Shaping a minibinder against a Theileria thiol oxidase

Our target is a thiol oxidase from Theileria, or possibly one domain of it: MAKKYTFEECLEAVDNNKAIDPCSSQWILLWMFGAYADENPTEQQKKSLEVFYKSIPDLCTNKCYTQFLANFPPKVDNRRMLMGWLQMAENSCRVQNGLKPKPFNYKELMKRWRYPDGYL

We start from this 64-residue minibinder: MDSLFKEALEVMFMIRDKYKKGYSDEEILKAISKFKEKVEKEPDEKTRKFMEHIYKIFIDFVKN

A model of the two together, with the target as the first chain:
Amino acid sequence: MAKKYTFEECLEAVDNNKAIDPCSSQWILLWMFGAYADENPTEQQKKSLEVFYKSIPDLCTNKCYTQFLANFPPKVDNRRMLMGWLQMAENSCRVQNGLKPKPFNYKELMKRWRYPDGYL
Amino acid sequence: MDSLFKEALEVMFMIRDKYKKGYSDEEILKAISKFKEKVEKEPDEKTRKFMEHIYKIFIDFVKN
Repeated sequence: MAKKYTFEECLEAVDNNKAIDPCSSQWILLWMFGAYADENPTEQQKKSLEVFYKSIPDLCTNKCYTQFLANFPPKVDNRRMLMGWLQMAENSCRVQNGLKPKPFNYKELMKRWRYPDGYL
Repeated sequence: MDSLFKEALEVMFMIRDKYKKGYSDEEILKAISKFKEKVEKEPDEKTRKFMEHIYKIFIDFVKN
């Protein structure tokens, strides 16, 4: 029987690039797809990203990503806006689960998710 | 745990670690093709369609 983790433990694992359960796997994928989007996506790429974020299964028991998505469609205008939307989604889940929200820091998020051993 | 989700993460980590591990574009594309083959065998239509969508996005990521 797999160990159950709290949502706080899940997000701490996500911050350390570790998939410890299905919930952390979901959040790592959400973040990495954002970081690997083109800086200025084409219209086809925007539609593709939008479908991805609307279609990803919510593997967290709290289902807070699903609730956020129902009220705030993904912002796929460019990578910065998408990454900002992802921080809003995580912060909504943090607050709903009694955790402190994080500021949006685009450079640190890109370093964490796309360039961990280097920078541009 | 959804095994296809883990497979998708493994592809993403391979793309991220390209320079550190010395992967060629051909090796990464081969891993993506193997992912696609597993997706084609997925019996659940909803899961299969989502994972087919991920496959197309992987191709875009490699071209970055």

The site is mostly helical, with the target's L29, M32, F33, Y36 and F52 forming a hydrophobic patch. The binder covers it with F5, L9, M12, F13 and I15 from helix 1, and F50, I54, I57, F58 and F61 from helix 3. Around the rim lie the target's polar N17, S48, D38, R112 and R114. Every structure and binding outcome here is a computational estimate, and none has been measured.

Changes are always to the binder, and each variant is built on and compared with the current lead, the best design so far.

We begin with I54D and F58W, which are predicted to bind much worse. Originally both positions touch the target's F33, and I54 also meets F52. Now there is no reliable binding pose. Burying a charge against those rings is probably costly, though the bulky tryptophan may contribute.

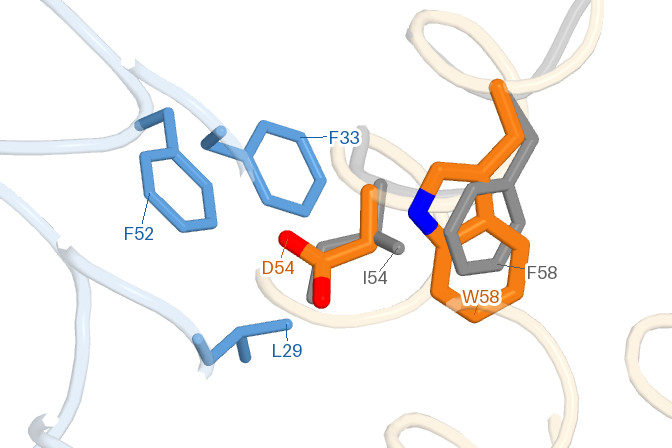
I54D and F58W near the target's L29, F33 and F52, with old side chains gray, new ones orange and target residues blue. Dashes in these pictures mark polar contacts in a single prediction; only those that persist from model to model count as bonds in the text.

R16Y with N64Q gives a large predicted gain. R16 rested on the target's M32 and P116. Tyrosine keeps these, adds W113 and N17, and hydrogen-bonds to N17 and R112. Q64 retains the asparagine's bond to the target's Y36 backbone and reaches R114. A neutral ring plausibly suits this arginine-bearing edge better than another positive charge, but we cannot divide the credit. Both changes carry forward.

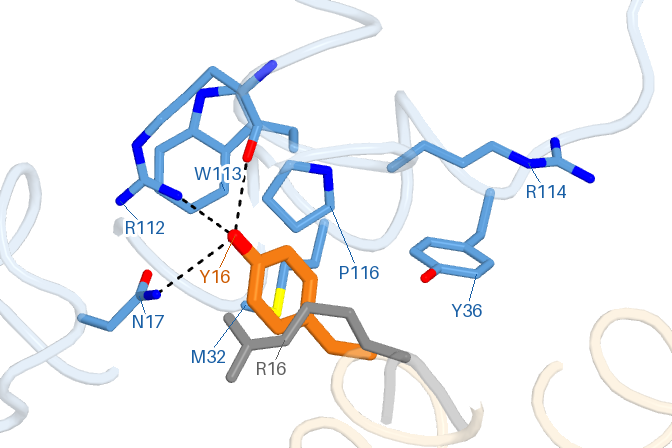
R16Y beside the target's N17, M32, R112, W113 and P116.

Next come Y19R and I54A, which score far below the current lead. Y19 lay against the target's Y119, and I54 against F33 and F52. Both changes could weaken that packing, but with no dependable pose we cannot say which matters.

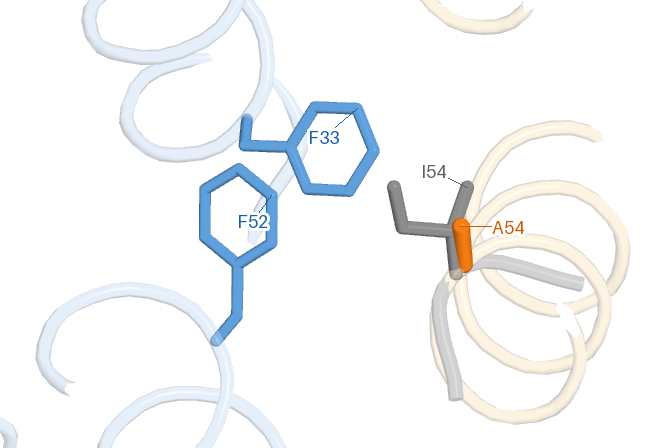
I54A laid onto the earlier design's pose, with the target's F33 and F52.

Combining F50M, I54A and I57L makes a better predicted binder. M50 keeps the target's F52, S55 and I56 while giving up P57. A54 still touches F33 and F52, so alanine can work here. L57 trades F52 for L49, and the binder's D60 gains a hydrogen bond to the target's Q45, while Y19 leaves Y119. The reshaped, still nonpolar helix may sit more comfortably. All three changes enter the current lead.

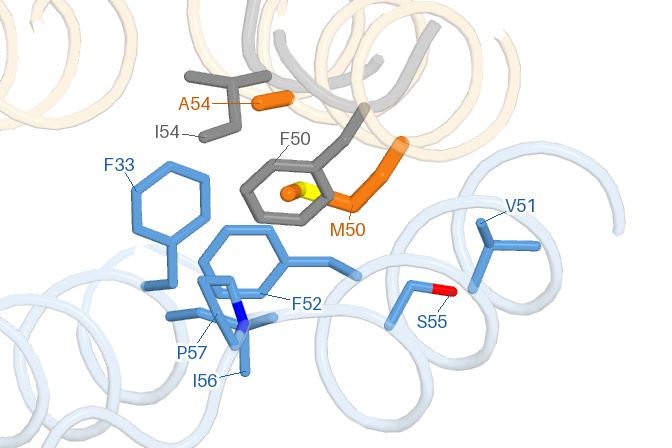
F50M and I54A against the target's F33, F52, S55, I56 and P57.

Y19R with F58Q is expected to reduce affinity sharply, and no convincing complex forms. Y19 now has no consistent target contact to lose, whereas F58 rests on the target's F33. That makes swapping the ring for a polar amide the likelier cause.

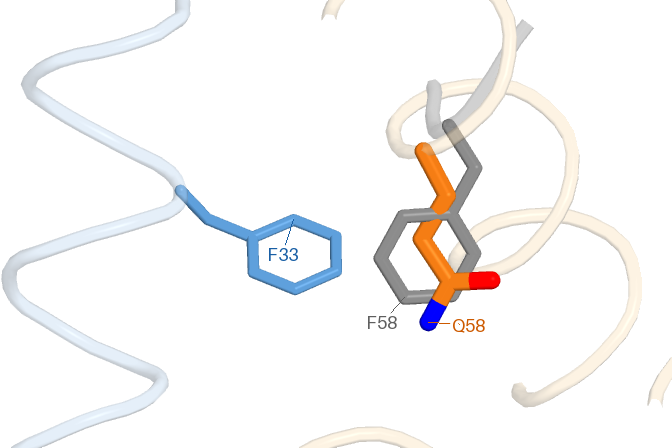
F58Q laid onto the earlier design's pose, with the target's F33.

Y19R, T47I and F58Q together are also predicted to bind far worse. T47 makes no lasting contact with the target, and isoleucine there does not restore a reliable pose. Losing the ring beside the target's F33 remains a suspect.

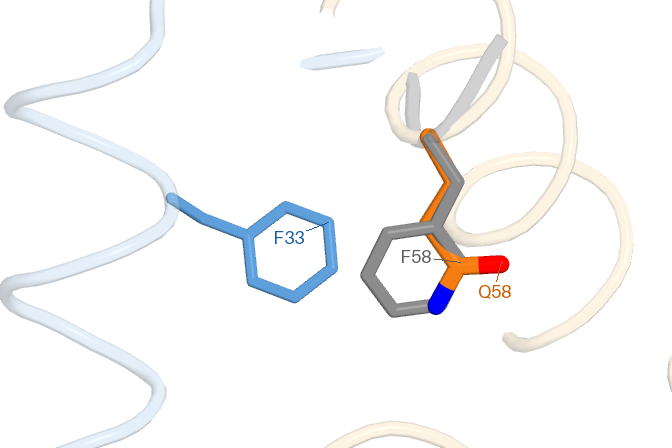
F58Q next to the target's F33.

For M12F, Y16L and M50I, the predicted loss is large, and the pose becomes uncertain. M12 fitted among the target's L29, M32, F33 and Y36, where a rigid ring may crowd. Leucine cannot make Y16's hydrogen bonds, and branched isoleucine may fit poorly against the target's F52.

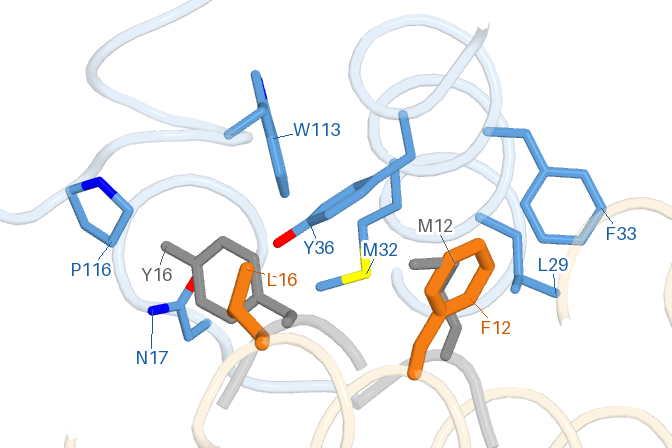
Y16L and M12F among the target's N17, L29, M32, F33, Y36 and W113.

Y19R paired with I59K is a much poorer predicted binder, with no trustworthy pose. Neither original residue holds a steady target contact, so the contacts do not explain this. The added charges might disturb the binder's own fold.

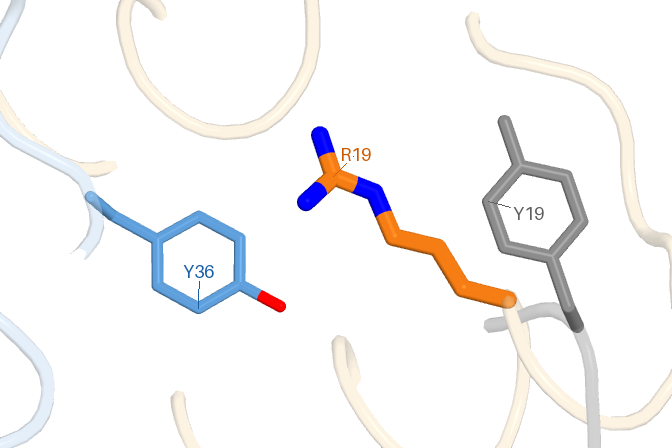
Y19R laid onto the earlier design's pose, with the target's Y36.

M12L, I15M and L57M score far below the current lead. L12 loses the target's Y36, although M15 still touches it, and M57 exchanges S48 for F52. The binder shifts, and D60 no longer packs against the target's Q45. All three residues stay hydrophobic, which suggests that shape matters too.

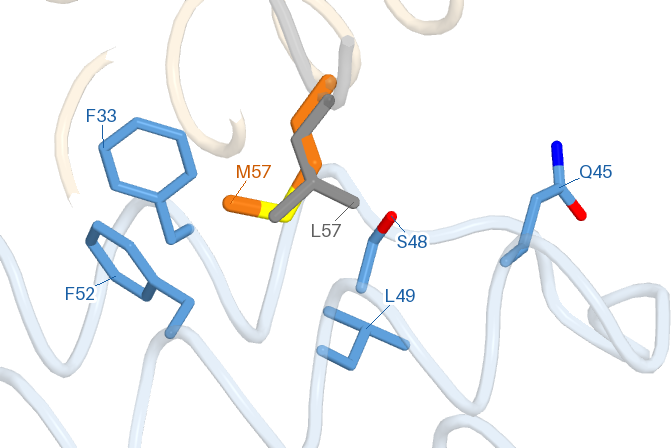
L57M near the target's F33, Q45, S48, L49 and F52.

With M12K, A54N and L57A, we see a steep predicted loss and no credible pose. All three positions touched the target's F33. Bringing a charge and an amide to that ring while shortening the leucine probably undermines the hydrophobic core.

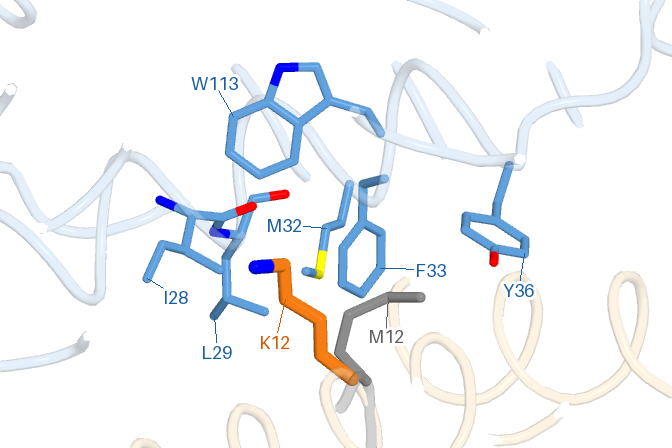
M12K laid onto the earlier design's pose, with the target's L29, M32, F33 and Y36.

F13M, F58A and F61W are predicted to bind much worse. W61 keeps the target's F33 and Y36, adding A37 and a hydrogen bond to the Y36 backbone. But M13 loses I28, and A58 no longer reaches F33. The new contacts apparently cannot make up for the lost packing.

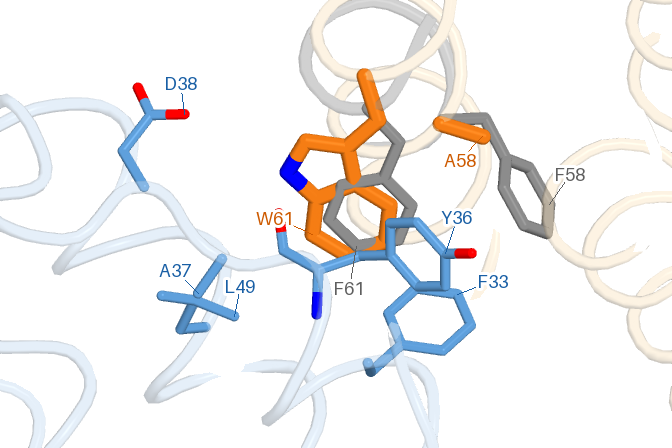
F61W and F58A beside the target's F33, Y36 and A37.

Y19R with K56L is a poorer predicted binder. R19 only grazes the target's D117, and L56, like the lysine before it, just brushes Q44 and S48. Q64 loses its packing on the target's D38, but such small differences offer little explanation.

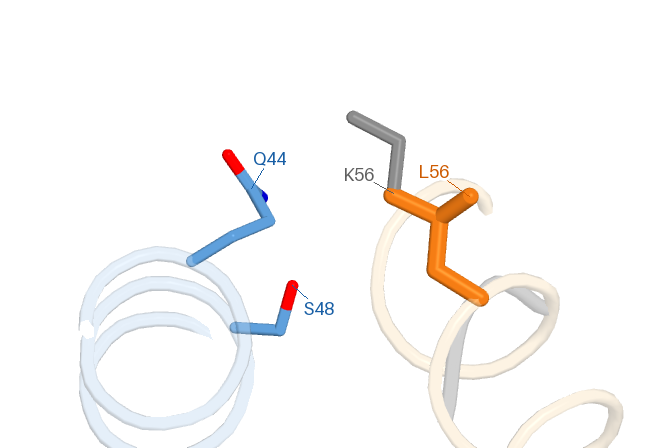
K56L near the target's Q44 and S48.

F5W, F58N and F61V are expected to reduce affinity greatly, and the binder finds no reliable position. F5 nestled among the target's S25, Q26, L29, I56, P57 and L59, where tryptophan may be too large. The other changes strip aromatic partners from the target's F33 and Y36.

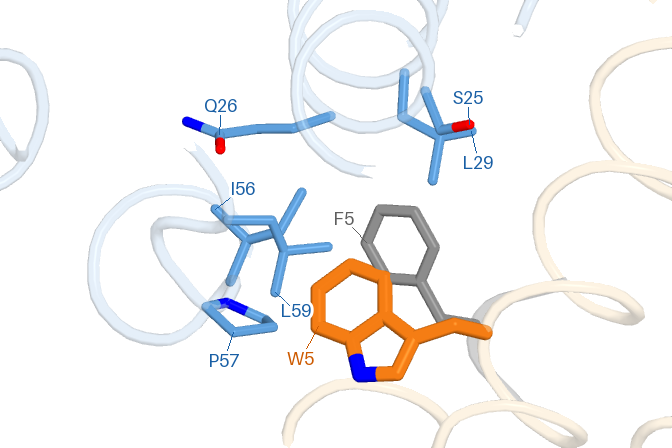
F5W laid onto the earlier design's pose, with the target's S25, Q26, L29, I56, P57 and L59.

Y16R, M50K and A54L bring a large predicted loss. R16 still bonds to the target's N17, but loses W113 and puts its positive charge close to R112, a likely repulsion. K50 gives up the target's F52 and I56, while L54 keeps the same partners as alanine.

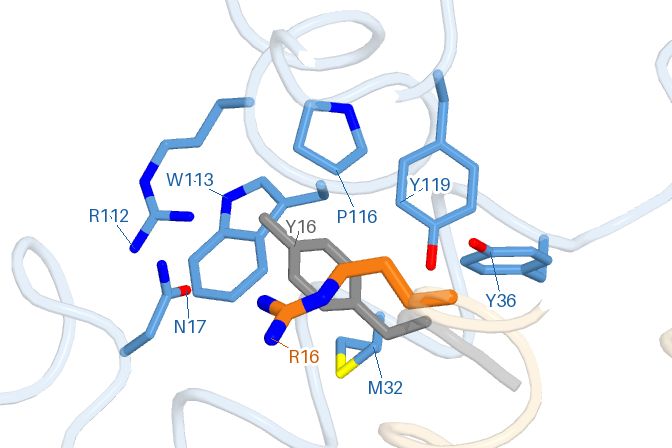
Y16R beside the target's N17, M32, R112, W113 and P116.

M50Q, F61M and Q64E score far below the current lead. Q50 bonds to the target's S55 backbone but abandons F52 and I56. M61 keeps F33 and Y36, while E64 loses its hold altogether, perhaps repelled by the target's D38. The binder shifts, and H53 parts from the target's S48.

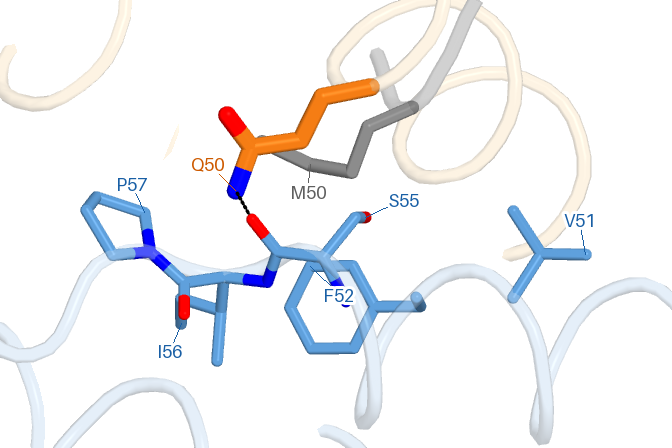
M50Q near the target's F52, S55 and I56.

M12Y with L57M is a far poorer predicted binder, lacking a dependable pose. Tyrosine may overfill the space M12 occupied among the target's L29, M32, F33 and Y36. However, L57M has also appeared in a losing variant, so the blame could be shared.

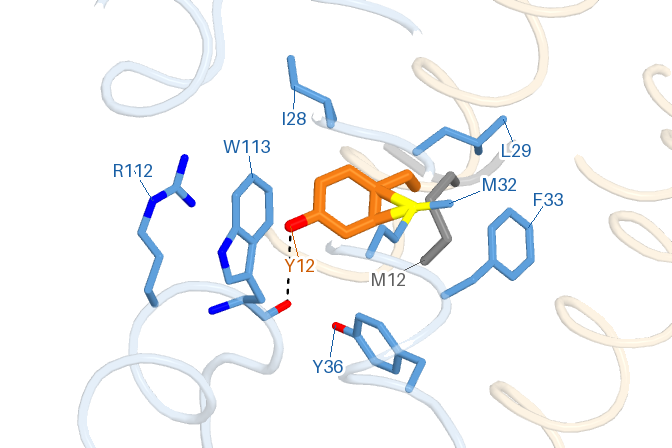
M12Y among the target's L29, M32, F33 and Y36.

Y16R, M50F and Q64N restore starting residues and are predicted to bind worse. F50 regains the target's P57, but R16 lacks the tyrosine's contacts with N17, R112 and W113, and N64 falls short of R114. This again suggests that those rim contacts are valuable.

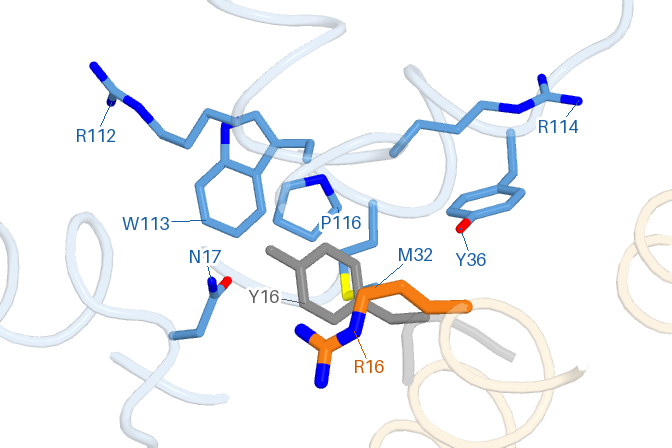
Y16R near the target's N17, M32, R112, W113 and R114.

F61N with Q64M is expected to reduce affinity severely, leaving no convincing pose. Asparagine removes the ring that lay against the target's F33 and Y36. Methionine lacks the amide that bonded to D38, R114 and the Y36 backbone. Either could be responsible.

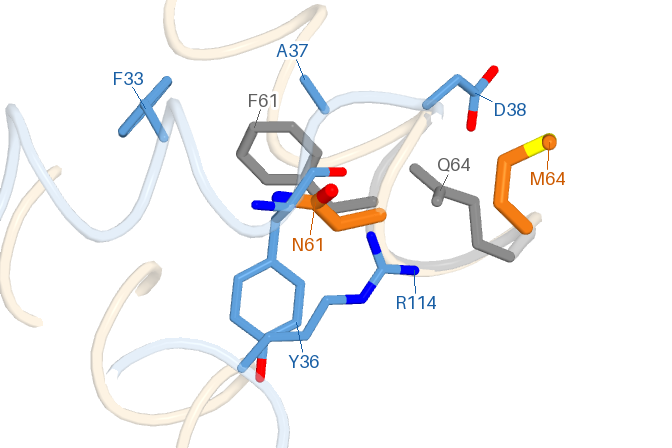
Q64M and F61N laid onto the earlier design's pose, with the target's F33, Y36, D38 and R114.

The best design overall carries R16Y, F50M, I54A, I57L and N64Q. It has a confidently modelled interface and is predicted to bind far better than the start. Its sequence is: MDSLFKEALEVMFMIYDKYKKGYSDEEILKAISKFKEKVEKEPDEKTRKMMEHAYKLFIDFVKQ

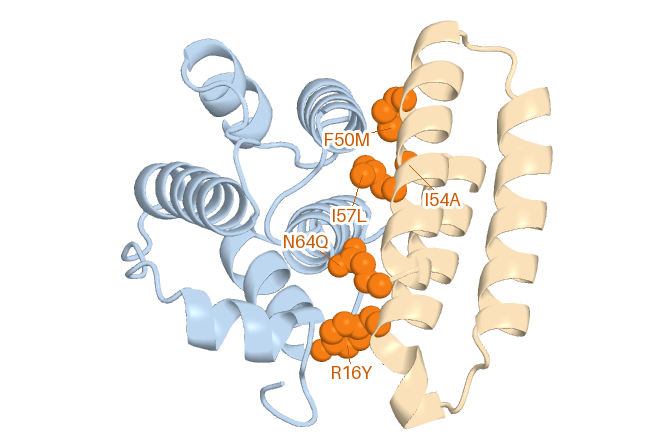
The whole final complex, with the target pale blue, the binder pale orange and side chains that differ from the start as orange spheres.

So what does this target want? Since changes always came in groups, our preferences for single positions are inferences. The predictions favor a closely fitted nonpolar face over the target's L29, M32, F33, Y36 and F52. On the binder, that means phenylalanines at 5, 13, 58 and 61, flexible methionines at 12 and 50, and aliphatic L9, I15, A54 and L57.

At the rim, they favor neutral side chains that can hydrogen-bond: tyrosine at 16 for the target's N17 and R112, with its ring against W113, and glutamine at 64 for D38, R114 and the Y36 backbone. The binder's H53 and D60 add bonds to the target's S48 and Q45.

The predictions disfavor charged or polar residues in the core, rings at 12, smaller residues at 58, a positive charge at 16 and a negative one at 64. Every variant with arginine at 19 also fares worse, for reasons the contacts leave unclear.